Biochemist: A tryptophan sits in a helix at this site on the sulfur relay protein TusB/DsrH from Pseudoteredinibacter isoporae. Here is that target: MSSLHILNTANSEPWQSCQTLCQAGDAIVFYADGVALTLQEERLRDLIDKGVKCYALQDDCLARGLSPKPDLLELIDYDIWVSLSTQYKNSPNWS

And here is the starting design, a 72-residue minibinder: SDDEEEKEEKMRKGLRYLEKYKDLLKEQGNEELAEEVKKLIELVKKDPKEGLEMAKEIGQEILVTIIKFILN

Folding the sequences together gives this model.
Amino acid sequence: MSSLHILNTANSEPWQSCQTLCQAGDAIVFYADGVALTLQEERLRDLIDKGVKCYALQDDCLARGLSPKPDLLELIDYDIWVSLSTQYKNSPNWS
Amino acid sequence: SDDEEEKEEKMRKGLRYLEKYKDLLKEQGNEELAEEVKKLIELVKKDPKEGLEMAKEIGQEILVTIIKFILN
């Protein structure tokens, strides 16, 4: 019943909704402008404590000069994202 | 040119990602979605912009993002 949540914007409302609905065993992928949310390290730590895994598309982070801490999230490419997408029940998009 | 080479490389990589997704779906027994992705792959080879519209109709965000990668 776990979900792979997808965030492609840094808008606060979809981010807050995603954080609220995430459950232990869920994961989040940040991509495009959504990678800016990885700067919110306290929120990422709260999600880790909740049992949620976080991922960010490496190319989008590099394009924006972001270097997220490896203890907070895993940088991924499309090969890994494809694999993740088949490991969860669904992949809701928050925008 | 370098731009044409980059475009061809994105197409090759994007098609490989779509093929991987299709194969994983088959392995998991999701034949219906795998068949839709197979049709999407053939469309993307011809016209990735039309492929993007088909991916939106299929409703799997990973498909949309791969095709946007091809078009970017």

How do they meet?

Structural biologist: The tryptophan is the target's Trp81, in a helical stretch from Tyr78 to Thr86. The binder's first and fourth helices lie against it, and the fourth also reaches the target's Tyr31 and Asn93. Every structure and outcome here is a computed prediction, with no binding measurements behind it.

Biochemist: What comes of changing the binder's arginine 16 to lysine and tyrosine 21 to phenylalanine?

Structural biologist: The pair ranks worse. Lys16 loses arginine's salt bridge to the target's Asp79, while Phe21 stays against Val82 and Thr86 and adds Ser85. The lost bridge may outweigh gains along the first helix, but the two replacements can't be separated.

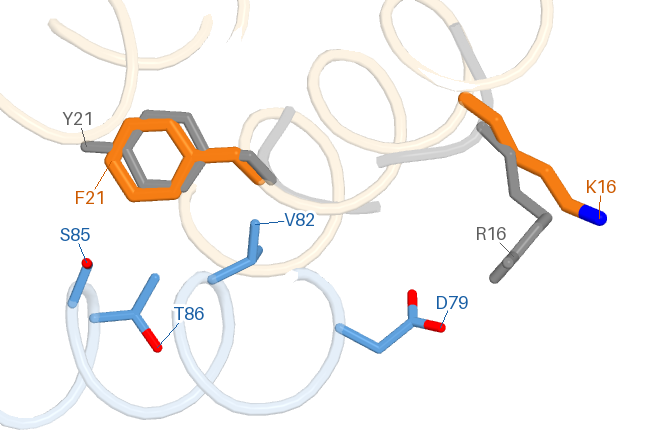
Arginine 16 to lysine and tyrosine 21 to phenylalanine, with old side chains gray, new ones orange and the target's Asp79, Val82, Ser85 and Thr86 blue. These views use one predicted model apiece and draw its polar contacts as dashes; the description keeps to bonds found in a majority of the models.

Biochemist: And leucine 24 to valine with threonine 65 to isoleucine?

Structural biologist: That is expected to reduce affinity sharply. Leu24 touched the target's Thr86, and Thr65 its Tyr31 and Trp81. The variant has no reliable placement, so there are no new contacts to compare.

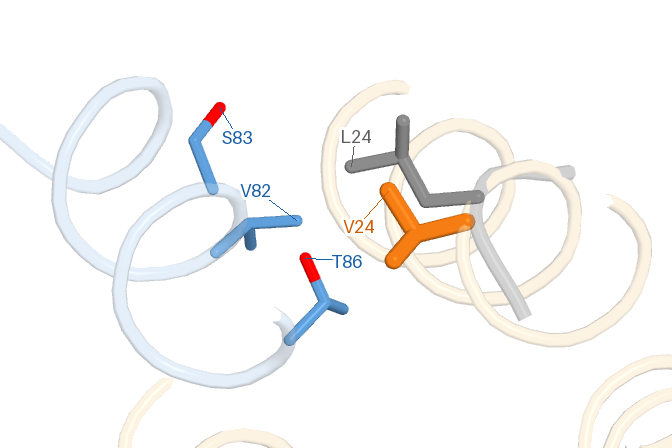
Leucine 24 to valine, with the target's Val82, Ser83 and Thr86.

Biochemist: What about glutamine 28 to methionine, in the first helix?

Structural biologist: The modelled interaction gets much weaker, and the binder's position becomes uncertain. Gln28 hydrogen-bonded to the backbone of the target's Thr86. Methionine is similar in length but lacks the amide, which suggests that bond matters.

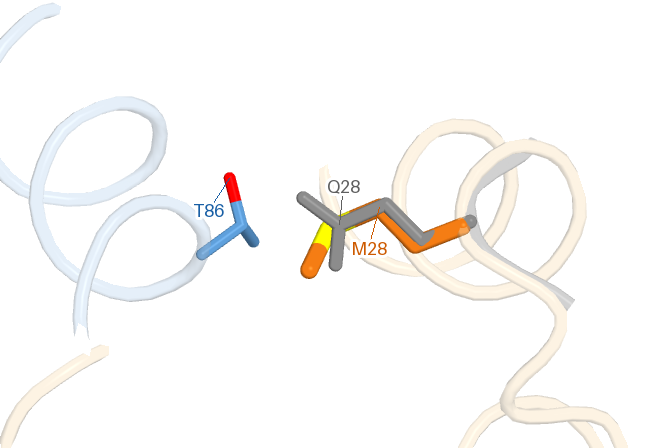
Glutamine 28 to methionine, beside the target's Thr86.

Biochemist: Suppose we combine lysine 20 to leucine with leucine 24 to valine.

Structural biologist: It ranks far worse, with no dependable arrangement. Leucine cannot reproduce Lys20's salt bridge and backbone hydrogen bond to the target's Asp79, and valine has less reach toward Thr86. Either could be responsible.

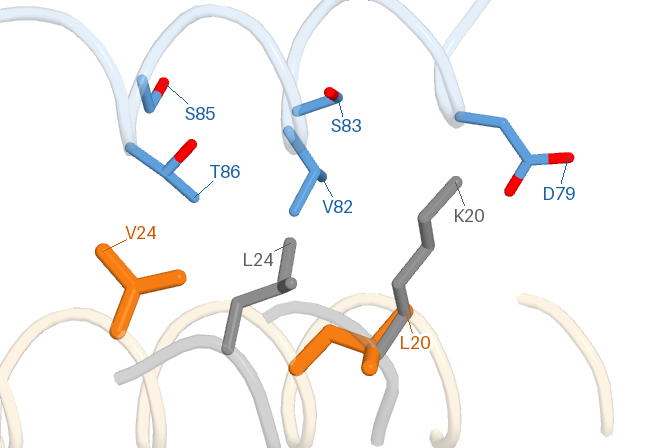
Lysine 20 to leucine and leucine 24 to valine, near the target's Asp79, Val82 and Thr86.

Biochemist: How do tyrosine 17 to lysine and phenylalanine 69 to isoleucine fare?

Structural biologist: They are predicted to diminish binding greatly. Both rings rested against the target's Tyr78, and Tyr17 also met Asp79. Without them no clear complex emerges, perhaps because Tyr78 needs broad aromatic cover from at least one.

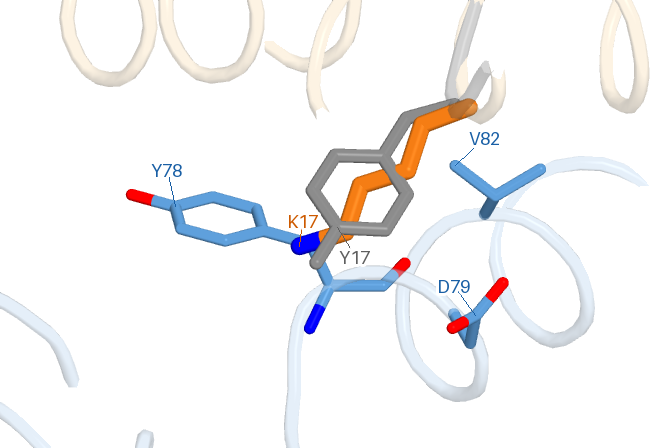
Tyrosine 17 to lysine, with the target's Tyr78, Asp79 and Val82.

Biochemist: In the fourth helix, what does glutamate 61 to aspartate do?

Structural biologist: The modelled interaction gets weaker. Glu61 hydrogen-bonded to the target's Tyr31 and touched Asn93. The shorter acid bonds to Asn93 instead, apparently a poor trade, and the binder's Arg16 also loses its salt bridge.

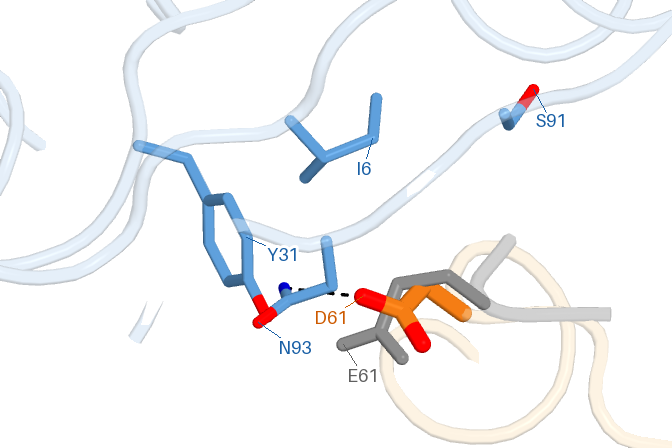
Glutamate 61 to aspartate, among the target's Tyr31, Ser91 and Asn93.

Biochemist: And glutamate 61 to asparagine?

Structural biologist: That is expected to enhance affinity greatly, and it becomes the working design. Asn61 trades the target's Tyr31 and Asn93 for a hydrogen bond to the backbone of Ser91, in a loop. Aspartate is about the same size, so the advantage probably lies in the neutral amide, which can donate a hydrogen bond as well as accept one.

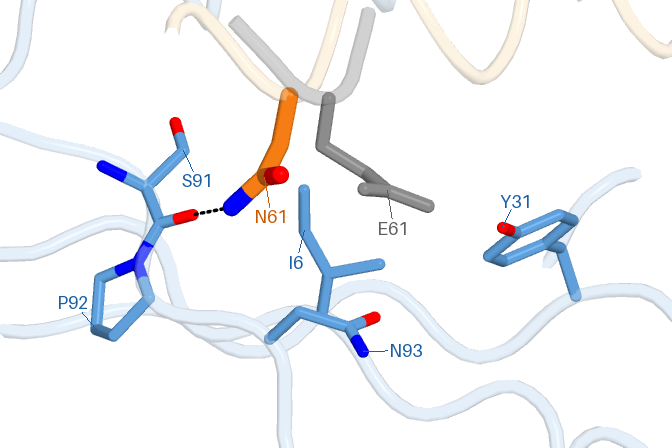
Glutamate 61 to asparagine, by the target's Ser91, Pro92 and Asn93.

Biochemist: With Asn61 in place, what about threonine 65 to isoleucine alone?

Structural biologist: This round ranks far worse. The binder shifts, and Ile65 meets the target's Tyr78 instead of Tyr31 and Trp81. The binder's Gln60 finds Ile6 and Tyr31, but Arg16's salt bridge and the bonds from Lys20 and Asn61 to the target backbone disappear. Those losses probably dominate.

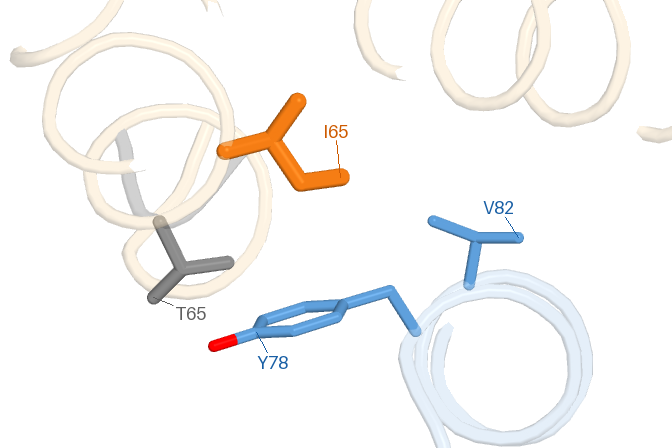
Threonine 65 to isoleucine, with the target's Tyr78 and Val82.

Biochemist: What happens with arginine 16 to methionine and isoleucine 62 to glutamine?

Structural biologist: Predicted binding diminishes steeply, and the binder has no well-defined seat. Methionine cannot form a salt bridge with the target's Asp79, and glutamine brings a polar group to where Ile62 nestled against Trp81, Val82 and Ser85. Both are plausible costs.

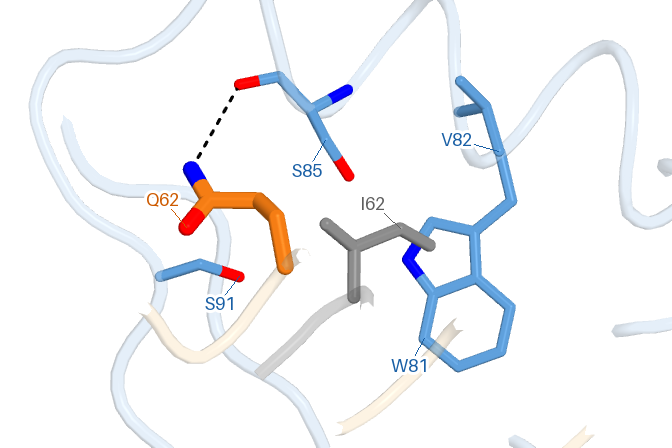
Isoleucine 62 to glutamine, facing the target's Trp81, Val82 and Ser85.

Biochemist: And isoleucine 62 to leucine?

Structural biologist: The modelled interaction gets much weaker. Leu62 keeps the target's Trp81 and Val82 but misses Ser85, and neighbouring Asn61 switches from the Ser91 backbone to Asn93. The two side chains are isomers, so shape seems to matter as well as hydrophobicity.

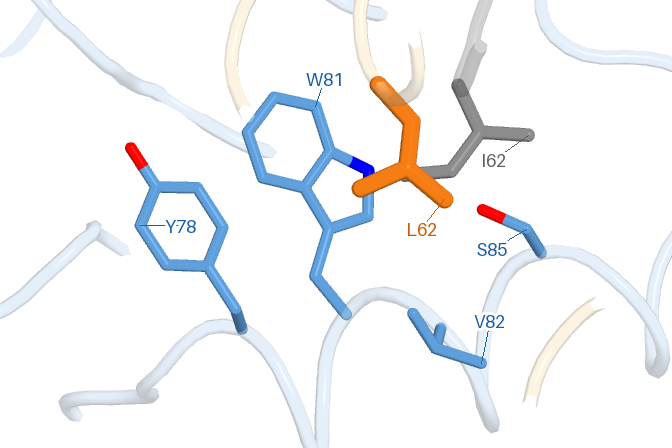
Isoleucine 62 to leucine, with the target's Trp81, Val82 and Ser85.

Biochemist: Back in the first helix, how about aspartate 23 to asparagine with leucine 25 to arginine?

Structural biologist: Together they are predicted to boost binding, and both enter the working design. Neither original residue had a lasting target contact, nor does Asn23. Arg25, however, reaches the target's Thr86, and the binder's Thr65 adds Tyr78. The added contacts or the more positive charge could help, but neither replacement can claim sole credit.

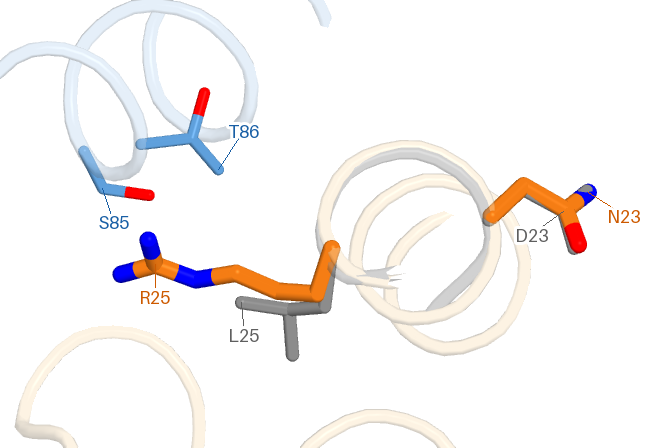
Aspartate 23 to asparagine and leucine 25 to arginine, with the target's Ser85 and Thr86.

Biochemist: What does leucine 24 to phenylalanine give?

Structural biologist: A large drop in expected affinity. In the working design, Leu24 fits against the target's Val82, Ser83 and Thr86. Phe24 keeps only Thr86, so a rigid ring may suit this spot poorly.

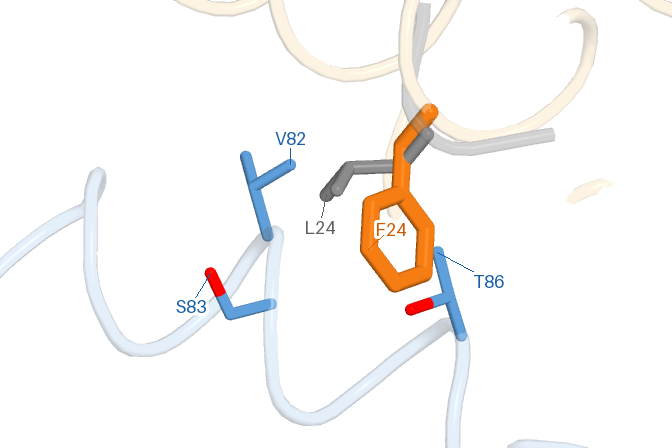
Leucine 24 to phenylalanine, against the target's Val82, Ser83 and Thr86.

Biochemist: And leucine 24 to tyrosine?

Structural biologist: It also ranks far worse. Tyr24 retains all of leucine's partners, so the contacts don't explain it. Taken together, the two rings suggest that leucine's size and shape are preferred.

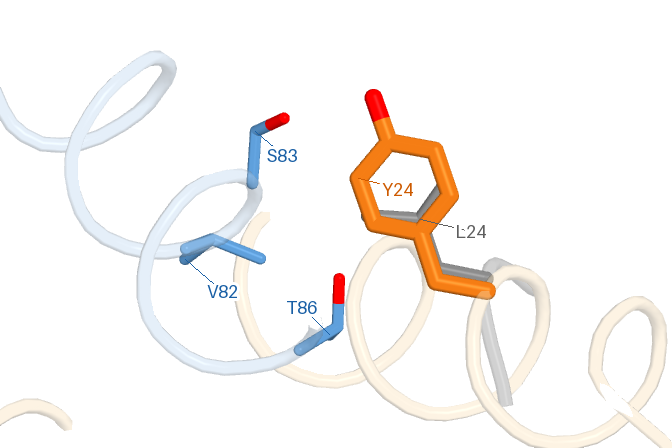
Leucine 24 to tyrosine, against the target's Val82, Ser83 and Thr86.

Biochemist: What does threonine 65 to isoleucine do in the current working design?

Structural biologist: Here the modelled interaction gets stronger, and Ile65 is carried forward. It keeps the target's Tyr31 and Trp81 and exchanges Tyr78 for Ile6, on a strand, giving it hydrophobic company. The same replacement ranked far worse before Asn23 and Arg25 arrived, so its value seems to depend on the rest of the binder holding it over this patch.

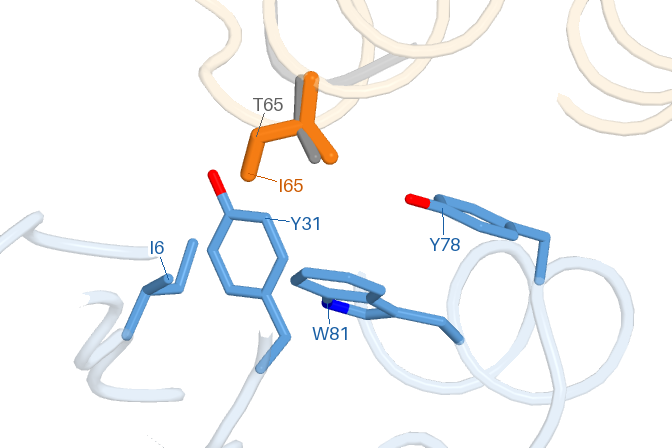
Threonine 65 to isoleucine, among the target's Ile6, Tyr31, Tyr78 and Trp81.

Biochemist: What about arginine 25 to alanine?

Structural biologist: That is expected to reduce affinity severely, and no trustworthy placement remains. Alanine is presumably too short to reach the target's Thr86. Yet Leu25 was tolerated earlier without that contact, so side-chain bulk or the changed context may matter too.

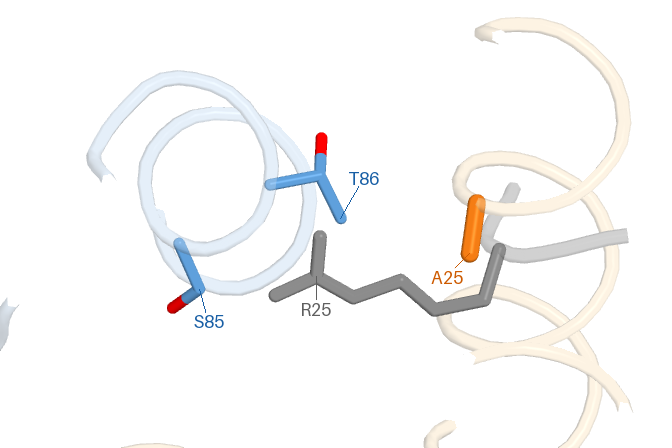
Arginine 25 to alanine, near the target's Ser85 and Thr86.

Biochemist: And lysine 20 to leucine with arginine 25 to lysine?

Structural biologist: The combination ranks worse and is not kept. Lys25 still touches the target's Thr86, and Leu20 still touches Val82, but the salt bridge and backbone hydrogen bond to Asp79 are gone. That loss is the likelier cause, though it isn't isolated.

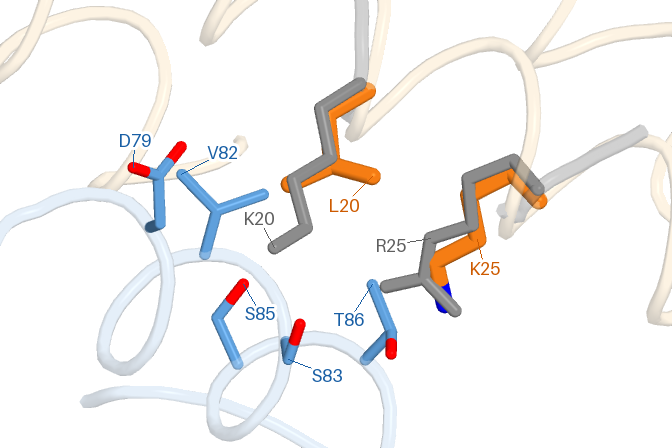
Lysine 20 to leucine and arginine 25 to lysine, with the target's Asp79, Val82 and Thr86.

Biochemist: Which design comes out best overall?

Structural biologist: The one carrying Asn23, Arg25, Asn61 and Ile65, which ranks far better than the start and has a confidently predicted interface: SDDEEEKEEKMRKGLRYLEKYKNLRKEQGNEELAEEVKKLIELVKKDPKEGLEMAKEIGQNILVIIIKFILN

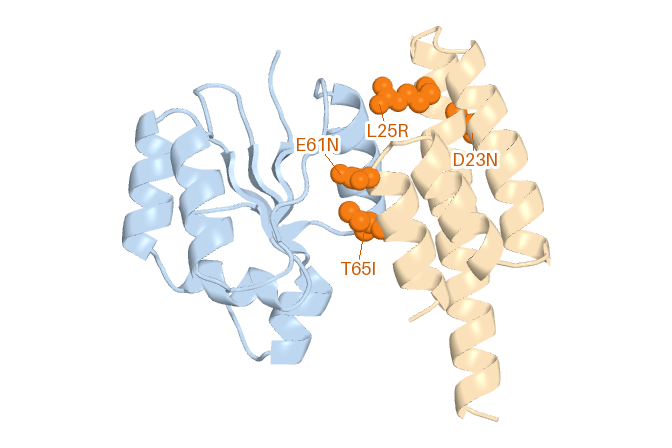
The whole final complex, with the target pale blue, the binder pale orange and side chains that differ from the start as orange spheres.

Biochemist: So what does this target want from a binder?

Structural biologist: The predictions favor a hydrophobic centre with polar anchors around it. In the centre, the binder's Ile62 covers the target's Trp81, Val82 and Ser85, while Leu24 fits Val82, Ser83 and Thr86, with Tyr21 alongside. Ile65 suits Ile6, Tyr31 and Trp81, though only with Asn23 and Arg25 present. The rings of Tyr17 and Phe69 cover Tyr78, on evidence that concerns only the pair.

For anchors, the predictions favor Lys20's positive charge at the target's Asp79, a neutral amide at binder position 61 for the Ser91 backbone, and both Gln28's amide and a long side chain at 25 for Thr86. They disfavor acids at 61, rings at 24, alanine at 25, methionine at 28 and even leucine at 62. Valine at 24 and leucine at 20 also look best avoided, although each appears only alongside another replacement.